# A nanobody against an LprI-like protein from Novosphingobium

The starting design was a 125-residue nanobody, modelled against a helical face of the lysozyme inhibitor LprI-like N-terminal domain-containing protein of Novosphingobium sp. KN65.2.

Target sequence: MRAKNLGILGKVNPMAEPMTNYEMKVAQGEQLAVAETQLQSVLTDLESELSSLEIEALRQVQSQWRAYRDGLRNFAMRRYDGGTNASLAGIAAALQETRRRTNELLQEISDRTIERRP

Starting nanobody: QVQLQESGGGLVQAGGSLRLSCAASGHTYSIVATGWFRQAPGKEREFVGAIDKFDGSTSYADSVKDRFTISRDNAKNTVYLEMNNLKPEDTAVYYCAALTNVTLSPRDPSNYAYWGQGTQVTVSS

Modelled complex:
Amino acid sequence: MRAKNLGILGKVNPMAEPMTNYEMKVAQGEQLAVAETQLQSVLTDLESELSSLEIEALRQVQSQWRAYRDGLRNFAMRRYDGGTNASLAGIAAALQETRRRTNELLQEISDRTIERRP
Amino acid sequence: QVQLQESGGGLVQAGGSLRLSCAASGHTYSIVATGWFRQAPGKEREFVGAIDKFDGSTSYADSVKDRFTISRDNAKNTVYLEMNNLKPEDTAVYYCAALTNVTLSPRDPSNYAYWGQGTQVTVSS
Repeated sequence: MRAKNLGILGKVNPMAEPMTNYEMKVAQGEQLAVAETQLQSVLTDLESELSSLEIEALRQVQSQWRAYRDGLRNFAMRRYDGGTNASLAGIAAALQETRRRTNELLQEISDRTIERRP
Repeated sequence: QVQLQESGGGLVQAGGSLRLSCAASGHTYSIVATGWFRQAPGKEREFVGAIDKFDGSTSYADSVKDRFTISRDNAKNTVYLEMNNLKPEDTAVYYCAALTNVTLSPRDPSNYAYWGQGTQVTVSS
């Protein structure tokens, strides 16, 4: 949705149009940033229940996972000849995978609390 | 497993206020949002509001916006529903619920994995 800058004396030429691909890219980019913050919060919670060796192992998994997610993003972008459509596809793929990983870690927290495993 | 316990319900006159509490225990790190729902006799359970665990942002049903406020006390694992300017139509059993999946909408009661037993709120005219 476009901004509502209508009340400023003659400085803005307002528009009423459907959301463009560029505007969708910005909105999805903001969602990806939120999802990344959520993932980091869940990682912090999980690490609080882990030993030092387990934390080290988890961080290695996360490094490999980030490379995988970046690969998914790049793969999704190749369906297009660049531009906004390629960027939108890449952001969508990264967002979906980031949320999937977060839910996976939430499940790990639930499993470990039940079993109380080191 | 998350256990939720509501408290603070009761009888209040129209225009009055109540504060409900939702105390969480168990796997509380798995909670991603806490929602409040209500059910009047003969009606479907309806969304009242929710609070996001990560950033504390809130959302509300239009019927209660500006009268109800959700807040949290992380040290006590407790979420509150402050209800002001109560009306007879606010009479219902109020439930808190825990969402445990970041891709599911907090507005749909079928998305919530854990529920409290409910607390009665009665608003007399």

Residues are numbered sequentially along each chain, without an antibody numbering scheme. All structures here, and all gains and losses, are computational estimates rather than measurements.

In CDR1, H27 hydrogen-bonded to target S110 and lay against target T113 and I114, while Y29 rested on target D45 and V32 on target L106. In CDR2, F54 covered target Q38, S41 and V42. In CDR3, N101 and the backbone of V102 hydrogen-bonded to target N103, V102 packed against target R99 and T102, and T103 leaned on target R99. Every mutation below was made in the nanobody, each time in the working design, meaning the best one so far.

## The CDR loops on the target's helices

The first variant combined Y29N with S30R, and predicted binding was much weaker. Y29 had covered target D45, and S30 had grazed target L106 and I109, but the variant could not be placed reliably on the target. Shortening one side chain may have removed packing, or lengthening the other may have caused crowding.

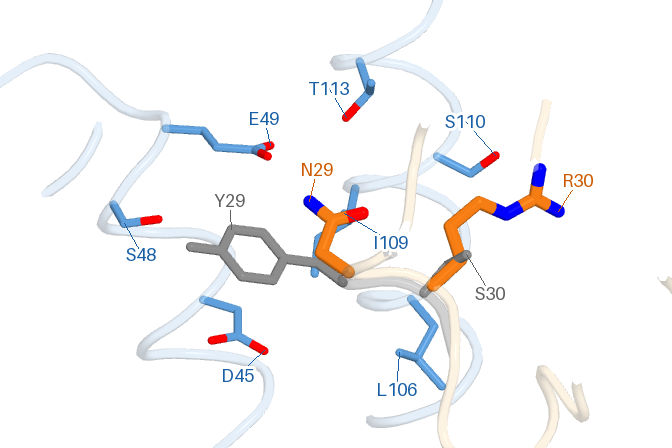
Y29N and S30R overlaid on the earlier pose near target D45, E49, L106 and I109, with old side chains gray, new ones orange and target residues blue. These views use one predicted model apiece and draw its polar contacts as dashes; the text follows the consensus of the predictions, so the two can differ.

T103Q was expected to reduce affinity sharply. The threonine had packed against target R99, and with glutamine no dependable complex emerged. A longer, more flexible side chain may fit poorly so close to that helix.

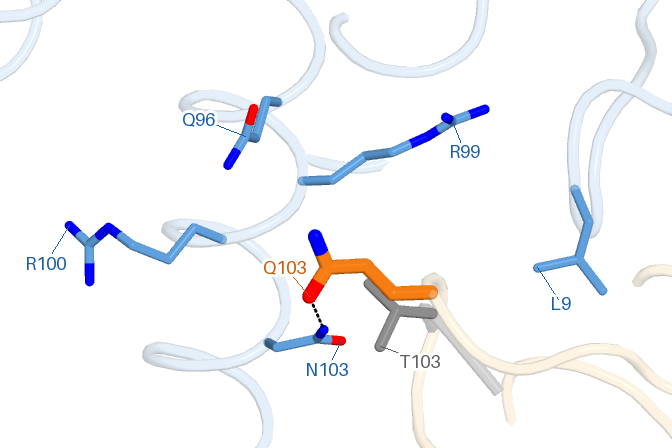
T103Q with target Q96, R99, R100 and N103.

Y29D and F54N together brought a large predicted loss. Rings that had rested on target D45 and on target Q38, S41 and V42 gave way to small polar groups, and the binding mode became uncertain. Lost surface and an aspartate beside the acidic D45 were both plausible causes.

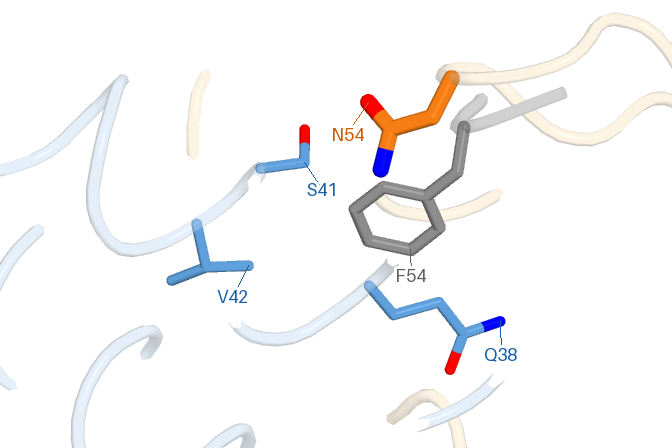
F54N superimposed on the earlier pose, with target Q38, S41 and V42.

V102E was predicted to be highly damaging. Valine had nestled against target R99 and T102, whereas the glutamate variant had no trustworthy pose. Although the nearby arginine might seem to invite an acid, partly burying a carboxylate probably cost more than any attraction repaid.

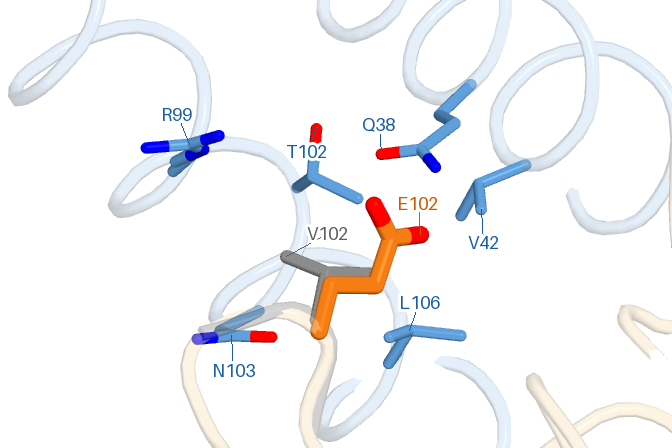
V102E placed on the earlier pose among target R99, T102, N103 and L106.

N101F underperformed badly in silico. The asparagine had hydrogen-bonded to target N103, and its replacement left the docking unresolved. Phenylalanine cannot make that side-chain bond, and its bulk may also have been hard to accommodate.

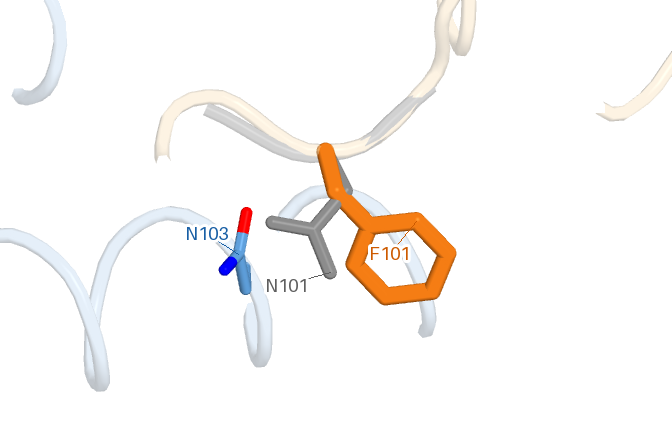
N101F laid onto the earlier pose beside target N103.

With Y29Q alone, predicted binding was far weaker. The tyrosine's contact with target D45 was given up, and no well-defined complex formed. This variant isolated position 29 and suggested that a neutral amide could not substitute for the ring's broad surface.

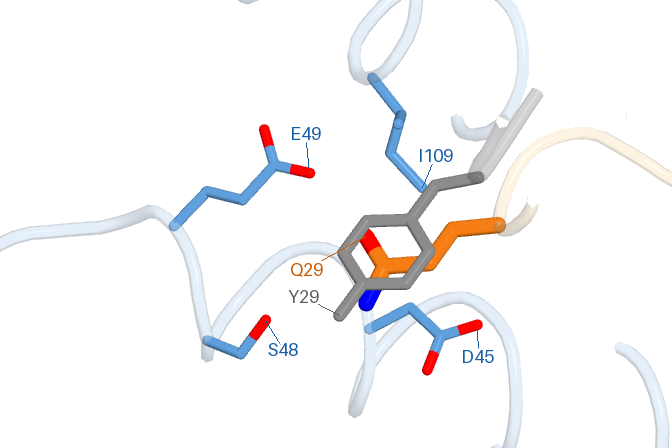
Y29Q with target D45, S48, E49 and I109.

## Side chains near target I8 and L106

V102I was expected to enhance affinity. Isoleucine kept the packing against target R99 and T102 and the backbone hydrogen bond to target N103, and it also reached I8 in the target's N-terminal loop. Elsewhere, H27 gained a hydrogen bond to the backbone of target R112, and S30 settled against target S110. The extra carbon probably filled spare hydrophobic space while preserving valine's branched shape. This variant became the working design.

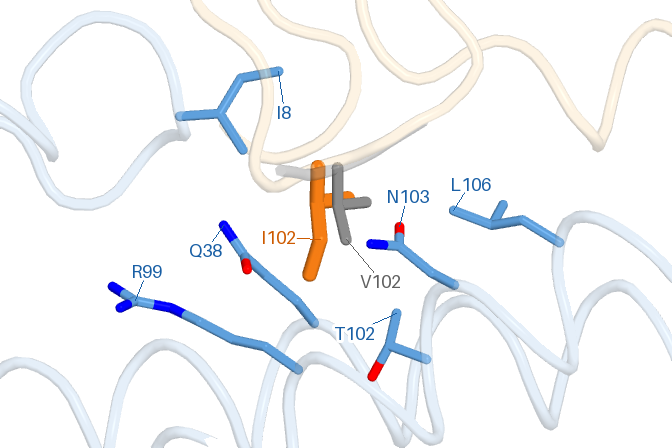
V102I with target I8, R99, T102, N103 and L106.

I102G gave a steep predicted loss. It removed the side chain that had bridged target I8, R99 and T102, and the nanobody no longer had a clear placement. Glycine could in principle still make the backbone bond, so an empty pocket or a looser CDR3 was the likelier explanation.

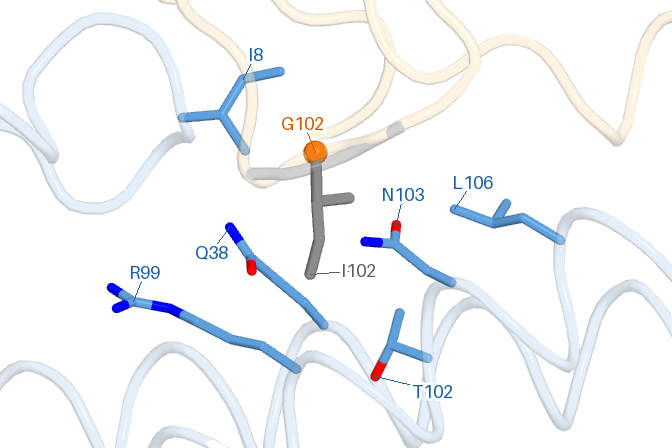
I102G set onto the earlier pose, with target I8, R99, T102 and N103.

For V32L, predicted binding fell markedly. Valine had sat against target L106, but the leucine variant yielded no credible arrangement. Leucine is also hydrophobic, so its greater reach and different branching were the likely problem.

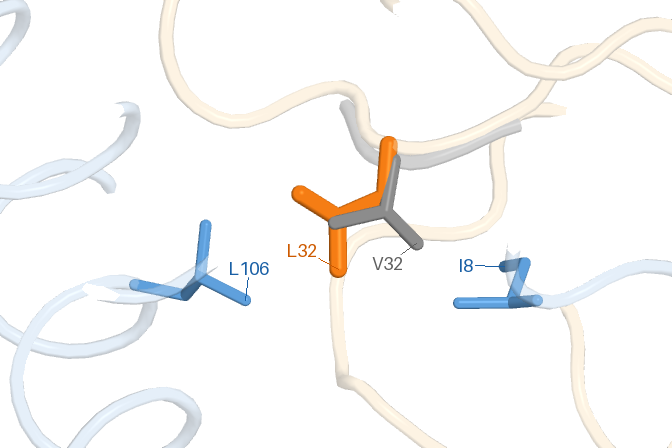
V32L overlaid on the earlier pose beside target I8 and L106.

The pair L99F and I102R was predicted to be severely damaging. Nanobody L99 had only brushed target I8, while I102 had packed against target I8, R99 and T102. The variant's pose was unreliable. A long cation in a greasy site beside target R99 seemed a poor match, although the added ring could also have contributed.

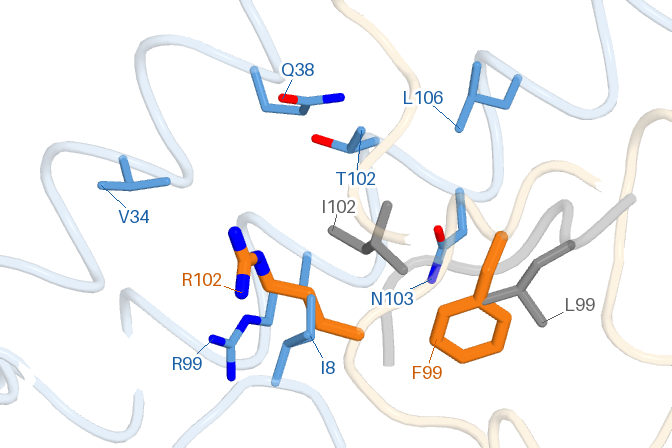
I102R and L99F with target I8, Q38, R99, T102 and L106.

## The acidic patch and the N-terminal loop

Y29R with S105D outperformed the working design in silico. By then Y29 lay against target D45, E49 and I109. Arginine still packed against D45 and E49, and it added a hydrogen bond to target S48 and a salt bridge to E49. Position 105 made no persistent target contact as either serine or aspartate. In CDR2, F54 and D55 gained packing against target L6, and D55 hydrogen-bonded to its backbone.

A long, positively charged side chain plausibly supplied both the surface and the charge that suit this acidic patch, a combination that asparagine, aspartate and glutamine lacked. No variant separated the two mutations, however, and both were carried forward.

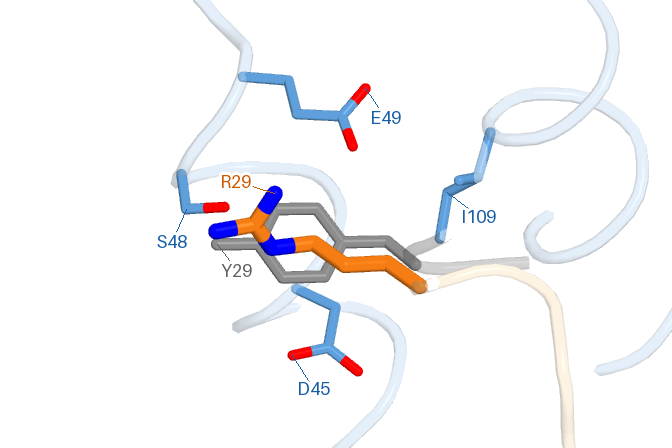
Y29R with target D45, S48, E49 and I109.

D55G with S59I was expected to reduce affinity. D55 had hydrogen-bonded to the backbone of target L6 and G7 and packed against L6, whereas glycine made no lasting contact. F54 also lost touch with L6. Position 59 rested on target L9 both before and after, and S57 gained a hydrogen bond to target N5. A looser hold on the loop could explain the result, though S59I may have shared responsibility. Neither mutation was kept.

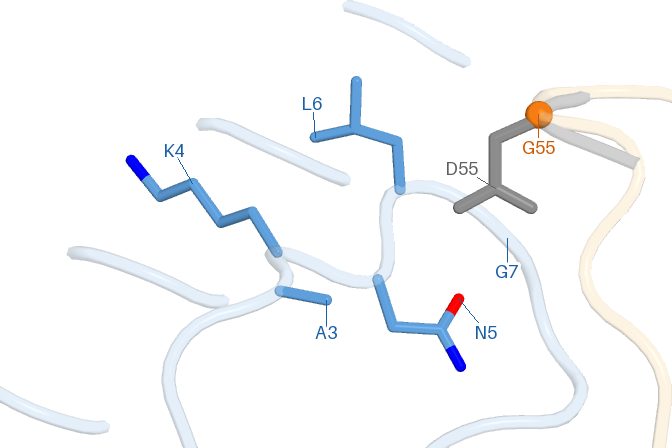
D55G with target N5, L6 and G7.

## The groove between the loop and the helices

V32F underperformed by a wide margin in silico. Valine now touched both target I8 and L106, and with phenylalanine the complex could not be modelled with confidence. Together with the leucine result, this suggested a gap with little room for anything larger than valine.

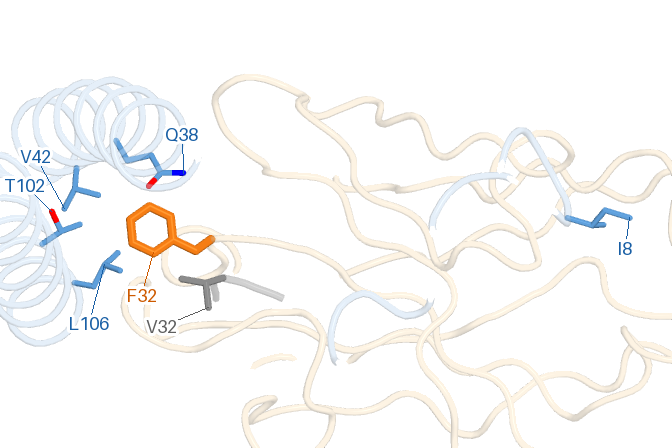
V32F superimposed on the earlier pose among target I8, V42, T102 and L106.

A50G with T103D was predicted to be advantageous. Alanine had packed against target L9, which glycine hardly reached. Nanobody D103 packed against target R99 and hydrogen-bonded to target N103, just as the threonine did by this stage. D52 shifted its packing from target G7 to I8, while S30 lost contact with target I109 and V32 with target I8.

These contacts did not clearly explain the gain. Aspartate is shorter than the glutamine tried earlier, and its charge may suit the neighbourhood of target R99, but no salt bridge appeared. Both mutations entered the working design, and neither could be credited alone.

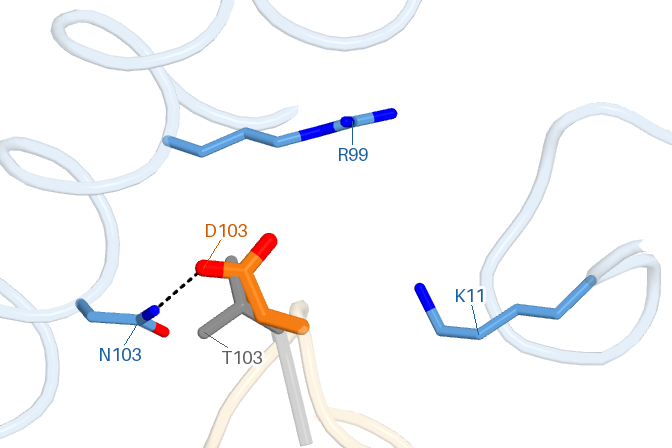
T103D with target K11, R99 and N103.

With I102F, predicted binding was much weaker. Isoleucine had fitted among target I8, R99 and T102, and the aromatic variant found no convincing pose. Hydrophobicity alone seemed insufficient here, probably because a rigid ring overfilled the site.

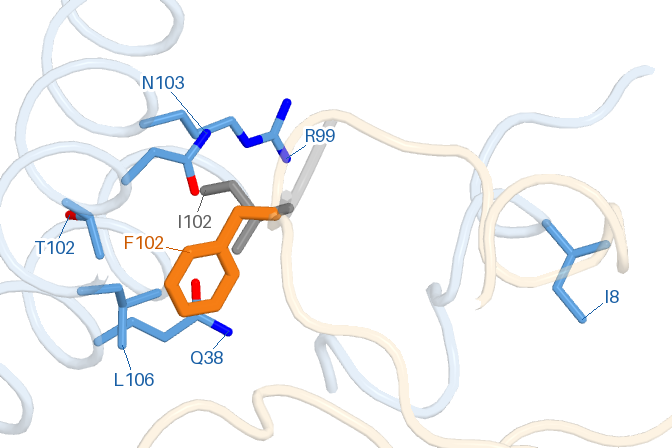
I102F laid onto the earlier pose, with target I8, R99, T102 and L106.

## The interface as a whole

The best design carried Y29R, A50G, V102I, T103D and S105D. It far outperformed the starting nanobody in silico, and its interface was modelled with confidence.

Final nanobody: QVQLQESGGGLVQAGGSLRLSCAASGHTRSIVATGWFRQAPGKEREFVGGIDKFDGSTSYADSVKDRFTISRDNAKNTVYLEMNNLKPEDTAVYYCAALTNIDLDPRDPSNYAYWGQGTQVTVSS

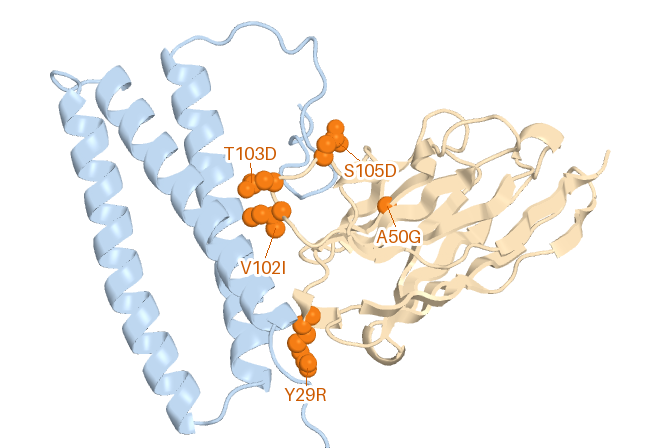
The final complex, with the target pale blue, the nanobody pale orange and the side chains that differ from the start shown as orange spheres.

The predictions favored a close-fitting hydrophobic centre. Nanobody position 102 did best with isoleucine, which joined target I8 to R99 and T102. Position 32 did best with valine against target L106.

Around that centre, they favored matched polar partners: asparagine at nanobody position 101 and a short polar residue at 103, both bonding to target N103, and arginine at 29 facing target D45, S48 and E49. In the final model, K53 also formed a salt bridge with target D45, F54 covered target I8, Q38, S41 and V42, and H27 bonded to the target backbone at I109, S110 and R112. Nanobody D52, S57, S59 and P106 held the N-terminal loop at target N5, I8 and L9. The value of these supporting contacts was not tested individually.

The predictions argued against glycine, a charge or a ring at nanobody position 102, larger side chains at 32, phenylalanine at 101, glutamine at 103, and amide or acidic residues at 29. On the weaker evidence of paired mutations, they also favored keeping F54 and D55, although D55 was not among the final model's main contacts.